The RRM domain of human nucleoporin NUP35 posed a problem of mixed chemistry. Its strands presented aromatic and other hydrophobic side chains among charged and polar groups, so a binder had to cover a greasy surface without leaving those groups short of partners.

Target sequence: HLDDSWVTVFGFPQASASYILLQFAQYGNILKHVMSNTGNWMHIRYQSKLQARKALSKDGRIFGESIMIGVKPCIDKSVME

Starting minibinder, 69 residues: MTKQEIKDYFKYLLKEKGVEVAESKINNIVAFIDYLGKVGGYSEEELKAELRKPARFYKKRADELANLN

A model of the two together, with the target as the first chain:
């Protein structure tokens, strides 16, 4: 539980998924990402939990013109292995 | 909670705050909250709690746009 470097990013439309991923690359080194089936949320693994905490601090921020983004710790065991 | 019940509750929260949000943006939030219930095992009360923060964020955004000039 100490090494949880995975976060989940949600709230964006599918069309913006690549843009959101690019923005979240600014917060750390992304080792892996997993897109939801509908493309409306994604799971991101950072190299360290410090980087993941940086991403978590962006919860509630507006990206681009009007995309309000949520960021939470990842809770999906199948994603995290 | 069903996906429609989640959507209705989120709309209720937004209406109580006097905030207008496009349907597509509502649906994006609702899809994730539904996922928390199905995969995360979140209870009805936990799902409702998870909707309060997005509703506050949209209210905060609306207040910023309504201007602080």
């Amino acid at each position: 539980h100490l090494d949880d470097s995975w976060v989940t990013v949600f709230g964006f439309p599918q069309a913006s998924a690549s843009y959101i991923l690019l923005q979240f690359a600014q917060y750390g080194n992304i080792l892996k990402h997993v897109m939801s089936n509908t493309g409306n949320w994604m799971h991101i693994r950072y190299q360290s939990k410090l980087q993941a905490r940086k991403a978590l601090s962006k919860d509630g921020r507006i990206f681009g013109e009007s995309i309000m983004i949520g960021v939470k710790p990842c809770i999906d065991k199948s994603v995290m292995e | 909670m069903t996906k429609q019940e989640i959507k209705d509750y989120f709309k209720y929260l937004l209406k109580e705050k006097g905030v207008e949000v496009a349907e597509s943006k509502i649906n994006n939030i609702v899809a994730f909250i539904d996922y928390l219930g199905k995969v995360g095992g979140y209870s009805e009360e936990e799902l409702k709690a998870e909707l309060r923060k997005p509703a506050r964020f949209y209210k905060k955004r609306a207040d910023e746009l309504a201007n602080l000039n």

All structures and effects on binding came from a model's assessment of predicted interfaces, and none was measured.

## Mutant 1: Y58F

Y58F, in binder helix 3, gave a predicted gain and became the current lead. Both rings packed against target Met68. The contacts left the gain unexplained, though losing the hydroxyl may have eased burial beside a nonpolar side chain.

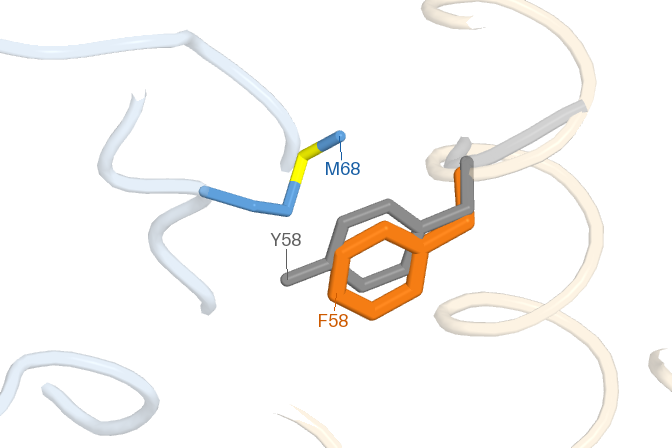
Y58F beside target Met68, with the old side chain gray, the new one orange and the target blue. These views use one predicted model apiece and draw its polar contacts as dashes; the description keeps to bonds found in a majority of the models.

## Mutant 2: F57H

The predicted effect of F57H, also in helix 3, was positive, and it was carried forward. Phenylalanine had rested on target Asp59, Gly60 and Met68. Histidine kept the latter two contacts and hydrogen-bonded to the aspartate, suggesting that a polar ring suited this boundary between charged and nonpolar surface.

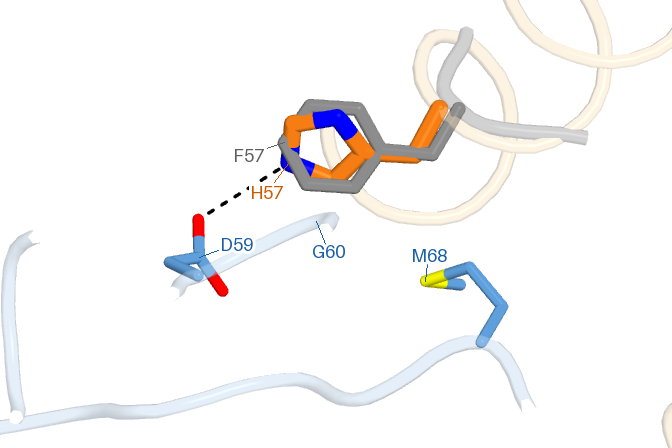
F57H with target Asp59, Gly60 and Met68.

## Mutant 3: N28Q, Y35E, G40F

Combining N28Q, Y35E and G40F in helix 2 caused a large predicted loss, and the binder could not be placed reliably. In the current lead, Asn28 hydrogen-bonded to target Asn40, while binder Tyr35 lay against target Trp41 and His43 and hydrogen-bonded to target Asp76. Glutamate might have repelled that aspartate, but no single mutation could be blamed.

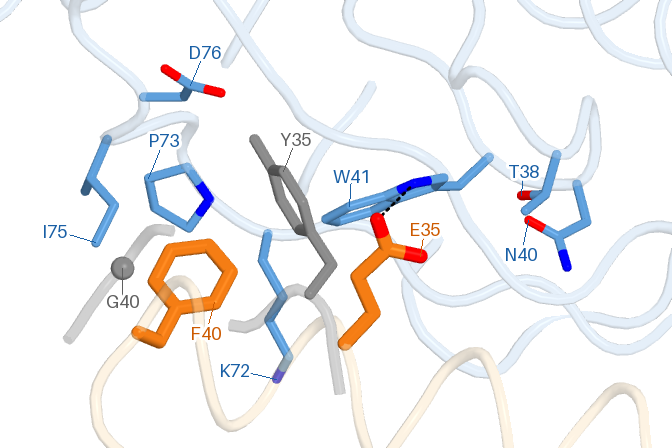
Y35E and G40F with target residues including Trp41, Ile75 and Asp76.

## Mutant 4: N69D

N69D was neutral in silico and was not kept. Neither the amide nor the acid made lasting contact with the target from the binder's C-terminal loop, so the added charge probably had little to act on.

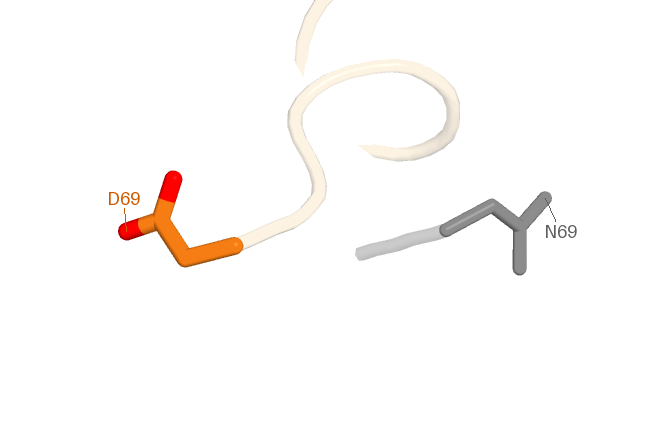
N69D, with the old binder laid onto the new pose and no target residue near enough to draw.

## Mutant 5: Y35W

With Y35W in helix 2, the mutant underperformed the current lead in silico by a wide margin. Tryptophan still met target Trp41, His43 and Asp76 and also reached Ile75, but the hydrogen bond to the aspartate disappeared. So did the salt bridge from binder Lys53 to target Asp59. More aromatic surface apparently could not replace a well-placed hydroxyl.

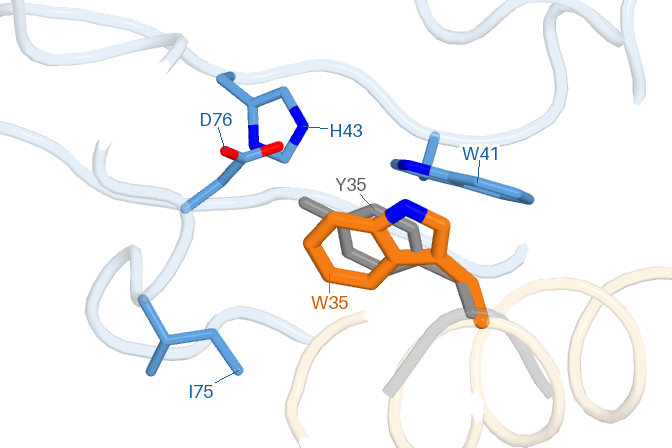
Y35W with target Trp41, His43, Ile75 and Asp76.

## Mutant 6: D8E, N28V, F32E

D8E in helix 1, with N28V and F32E in helix 2, was expected to reduce affinity sharply, and no trustworthy binding mode emerged. Binder Asp8 had had no regular partner, whereas binder Phe32 had covered target Thr8, Phe10, Trp41 and Lys72. Placing a carboxylate on that largely aromatic patch was a plausible cause, although valine also removed the amide that had bonded to target Asn40.

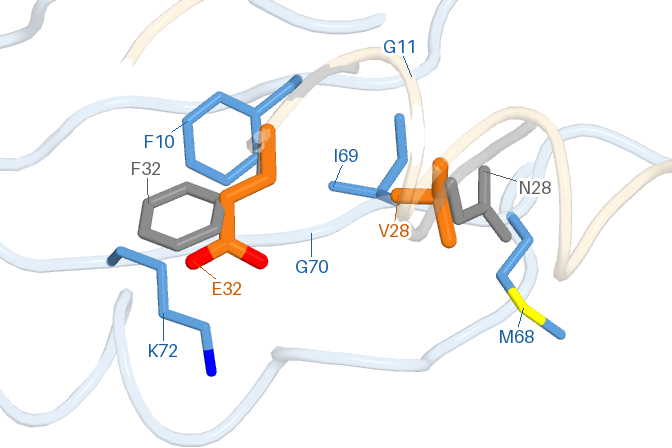
N28V and F32E with target residues including Phe10, Gly11 and Lys72, the old binder laid onto the new pose.

## Mutant 7: P54L

P54L, in helix 3, left predicted affinity essentially unchanged and was set aside. Proline had only grazed target Phe10 and Met68, while leucine settled against the phenylalanine. However, binder Ile29 left that same ring and binder Asn28 lost its hydrogen bond to target Asn40, so the changes may have cancelled out.

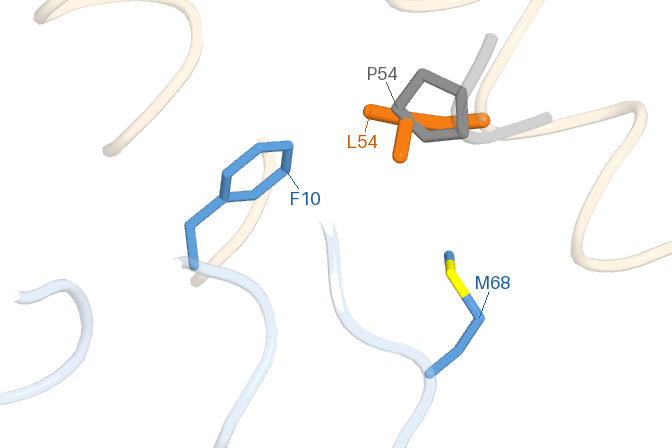
P54L with target Phe10 and Met68.

## Mutant 8: Y35M

A large predicted loss followed Y35M. Methionine retained contact with target Trp41 but gave up His43 and Asp76, including the hydrogen bond. A flexible, nonpolar chain seemed able to do only part of tyrosine's job.

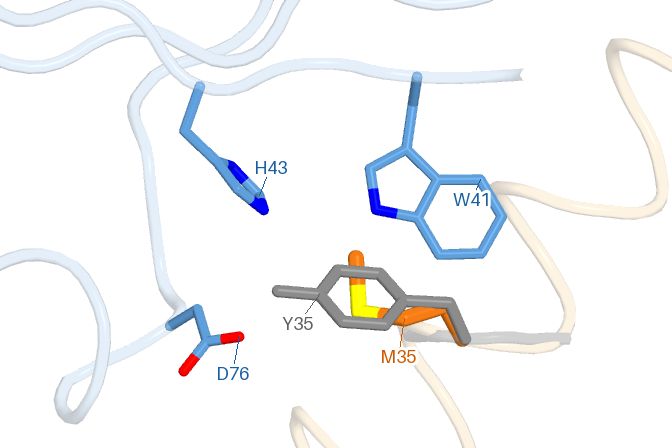
Y35M with target Trp41, His43 and Asp76.

## Mutant 9: Y35V

The predicted effect of Y35V was strongly negative, and the binder's placement became uncertain. Valine presumably lacked the reach to span target Trp41, His43 and Asp76, and its side chain offered no hydrogen bond. Its branching near the backbone may also have suited helix 2 poorly.

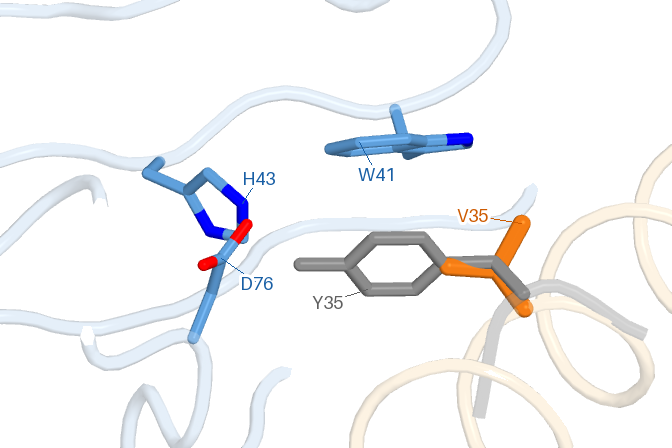
Y35V with target Trp41, His43 and Asp76.

## Mutant 10: F58L

F58L, in helix 3, was expected to reduce affinity greatly. Leucine still touched target Met68, but contacts shifted elsewhere. Although some new ones formed, binder Glu50 lost its salt bridge to target Lys72, and binder Asn28 and Ile29 left target Gly11 and Phe10, respectively. The ring may therefore have helped position the helices across the site.

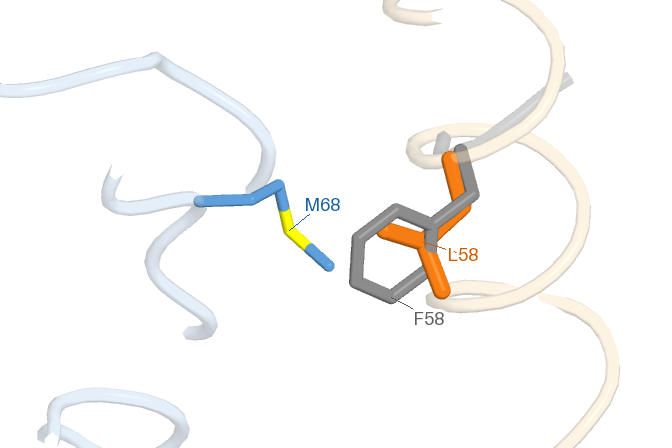
F58L beside target Met68.

## Mutant 11: H57R

H57R performed about as well as the current lead in silico, and histidine stayed. Arginine preserved the packing against target Gly60 and Met68 and replaced the hydrogen bond to target Asp59 with a salt bridge. The cost of ordering a long side chain, or the lost contact between binder Arg61 and target Ile62, may have offset the charge pairing.

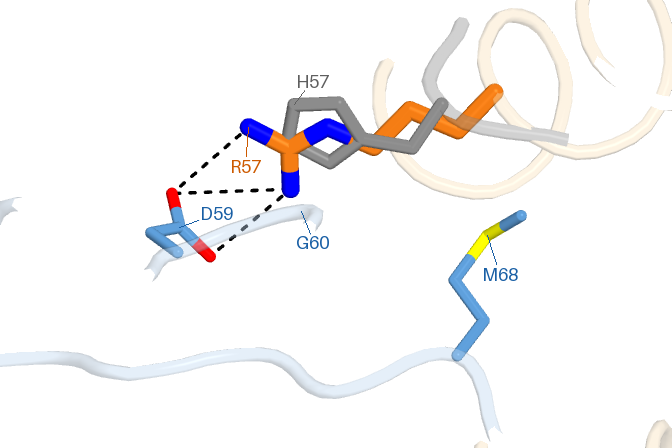
H57R with target Asp59, Gly60 and Met68.

## Mutant 12: N28Y

N28Y, in helix 2, produced a large predicted loss, with no dependable model of the complex. Asparagine had fitted against target loop residues Gly11 and Phe12 while bonding to target Asn40. In this version of the binder, a bulky ring may have been hard to accommodate there.

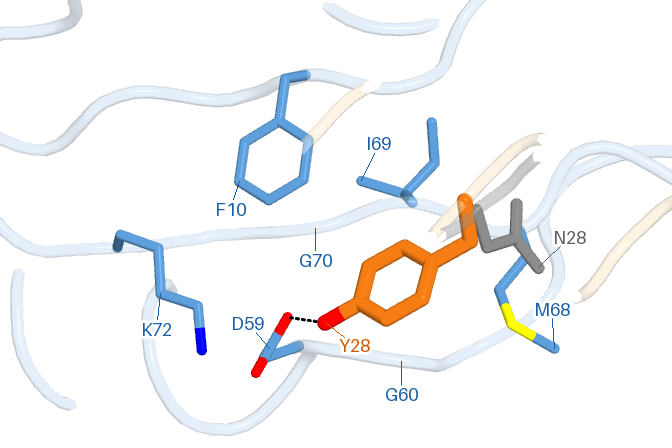
N28Y with target residues including Phe10, Asp59 and Met68, the old binder laid onto the new pose.

## Mutant 13: K25Q, A31P, P54Q

K25Q and A31P in helix 2, together with P54Q in helix 3, were expected to enhance affinity, and all three entered the current lead. Binder Gln25 kept lysine's hydrogen bond to the backbone of target Ser66. Binder Pro31 and Gln54 packed against target Trp41 and Phe10, respectively, which their predecessors had merely brushed.

Binder Tyr35 and Tyr42 also gained hydrogen bonds to target His43 and Lys72, respectively, while binder Asn28 and His57 lost theirs to target Asn40 and Asp59. Fuller coverage of the aromatic patch may have helped, despite proline's tendency to disturb helices, but the individual contributions were unresolved.

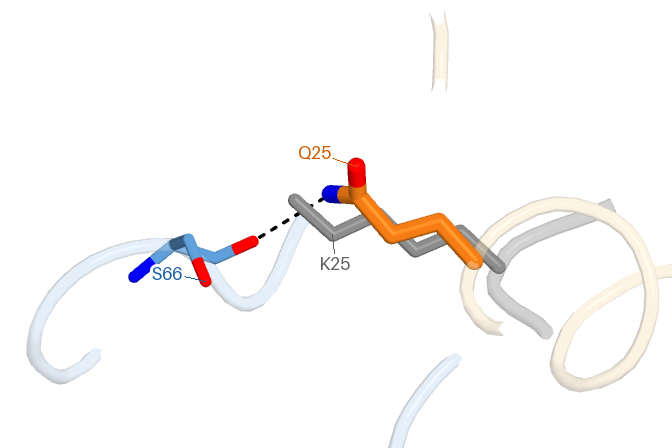
K25Q beside target Ser66.

## Mutant 14: G40F, Q54Y, H57K

The mutant carrying G40F, Q54Y and H57K underperformed severely in silico. Each new side chain nevertheless found partners: binder Phe40 lay against target Ile75 and Asp76, while binder Tyr54 and Lys57 engaged target Asp59 through a hydrogen bond and a salt bridge. Meanwhile, binder Tyr35 lost its hold on target His43, and binder Lys53 approached the like-charged target Lys72. Those disturbances may have outweighed the additions.

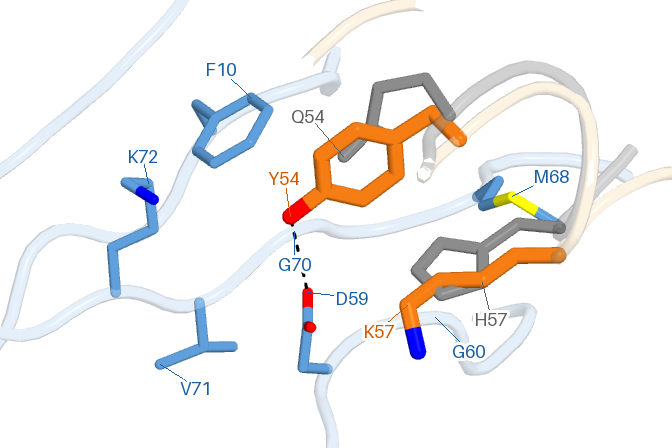
H57K and Q54Y with target residues including Phe10, Asp59 and Met68.

## Mutant 15: N28Y

Repeated on the lead that now carried Gln25, Pro31 and Gln54, N28Y gave a slight predicted loss and was not kept. Tyrosine lay against target Gly11, Phe12 and Pro13, just as asparagine had. There was no longer a hydrogen bond to target Asn40 to lose, which might explain why the penalty was milder than before.

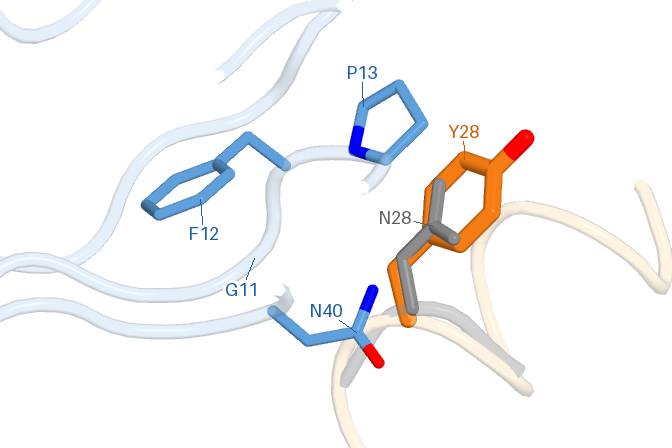
N28Y with target Gly11, Phe12, Pro13 and Asn40.

## Mutant 16: N28Y, F32Y, Y35R

For N28Y, F32Y and Y35R, all in helix 2, the predicted effect was negative. Binder Tyr28 kept the loop contacts, and binder Tyr32 stayed on the aromatic patch but lost target Lys72. Binder Arg35 touched target Trp41 and formed a salt bridge with target Asp76, yet abandoned target His43. Because N28Y alone cost little in this background, one or both of the other mutations probably contributed.

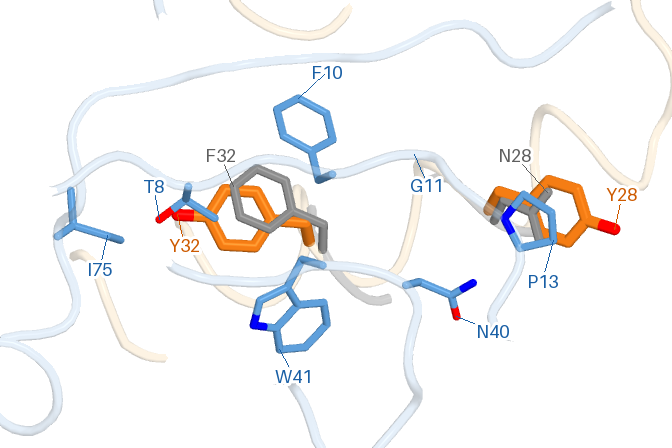
F32Y and N28Y with target residues including Phe10, Pro13 and Trp41.

## Mutant 17: P31S, K53I, H57F

P31S in helix 2, with K53I and H57F in helix 3, brought a large predicted loss. Binder Ser31 scarcely reached target Trp41, and binder Ile53 could not keep lysine's salt bridge to target Asp59. Binder Phe57 packed much as histidine had but offered that aspartate no polar group. Thinner aromatic coverage and an unpartnered charge were both plausible causes.

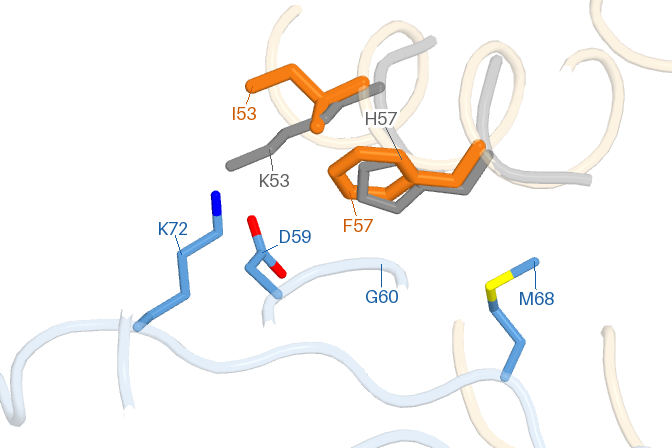
H57F and K53I with target Asp59, Gly60, Met68 and Lys72.

## The final design and the target's preferences

Mutant 13 was the best design overall. It carried K25Q, A31P, P54Q, F57H and Y58F, and far outperformed the starting binder in silico.

Final sequence: MTKQEIKDYFKYLLKEKGVEVAESQINNIVPFIDYLGKVGGYSEEELKAELRKQARHFKKRADELANLN

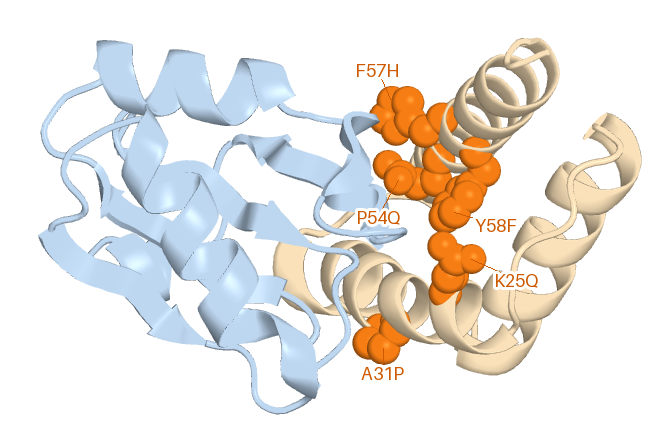
The final complex, with the target pale blue, the binder pale orange and side chains that differ from the start as orange spheres.

On binder helix 2, the predictions most clearly favored Tyr35, whose ring and hydroxyl together served target Trp41, His43 and Asp76. Binder Phe32 covered the patch around target Phe10 and Trp41, though it was never mutated alone. Compact Asn28 was preferred to tyrosine against the target loop, by a margin that depended on the background. Binder Gln25 and Pro31, with Gln54 on the next helix, were supported only as a set.

On helix 3, the predictions favored phenylalanine at binder position 58 against target Met68, and histidine or arginine at position 57 beside target Asp59. Binder Glu50 and Lys53 supplied complementary charges to target Lys72 and Asp59, although neither was tested in isolation.

The predictions argued against replacing binder Tyr35 or shrinking Phe58 to leucine and, less certainly, against putting an acid at position 32 or removing the charge at 53. Extra contacts brought no predicted benefit when they came at the expense of those made by binder Tyr35.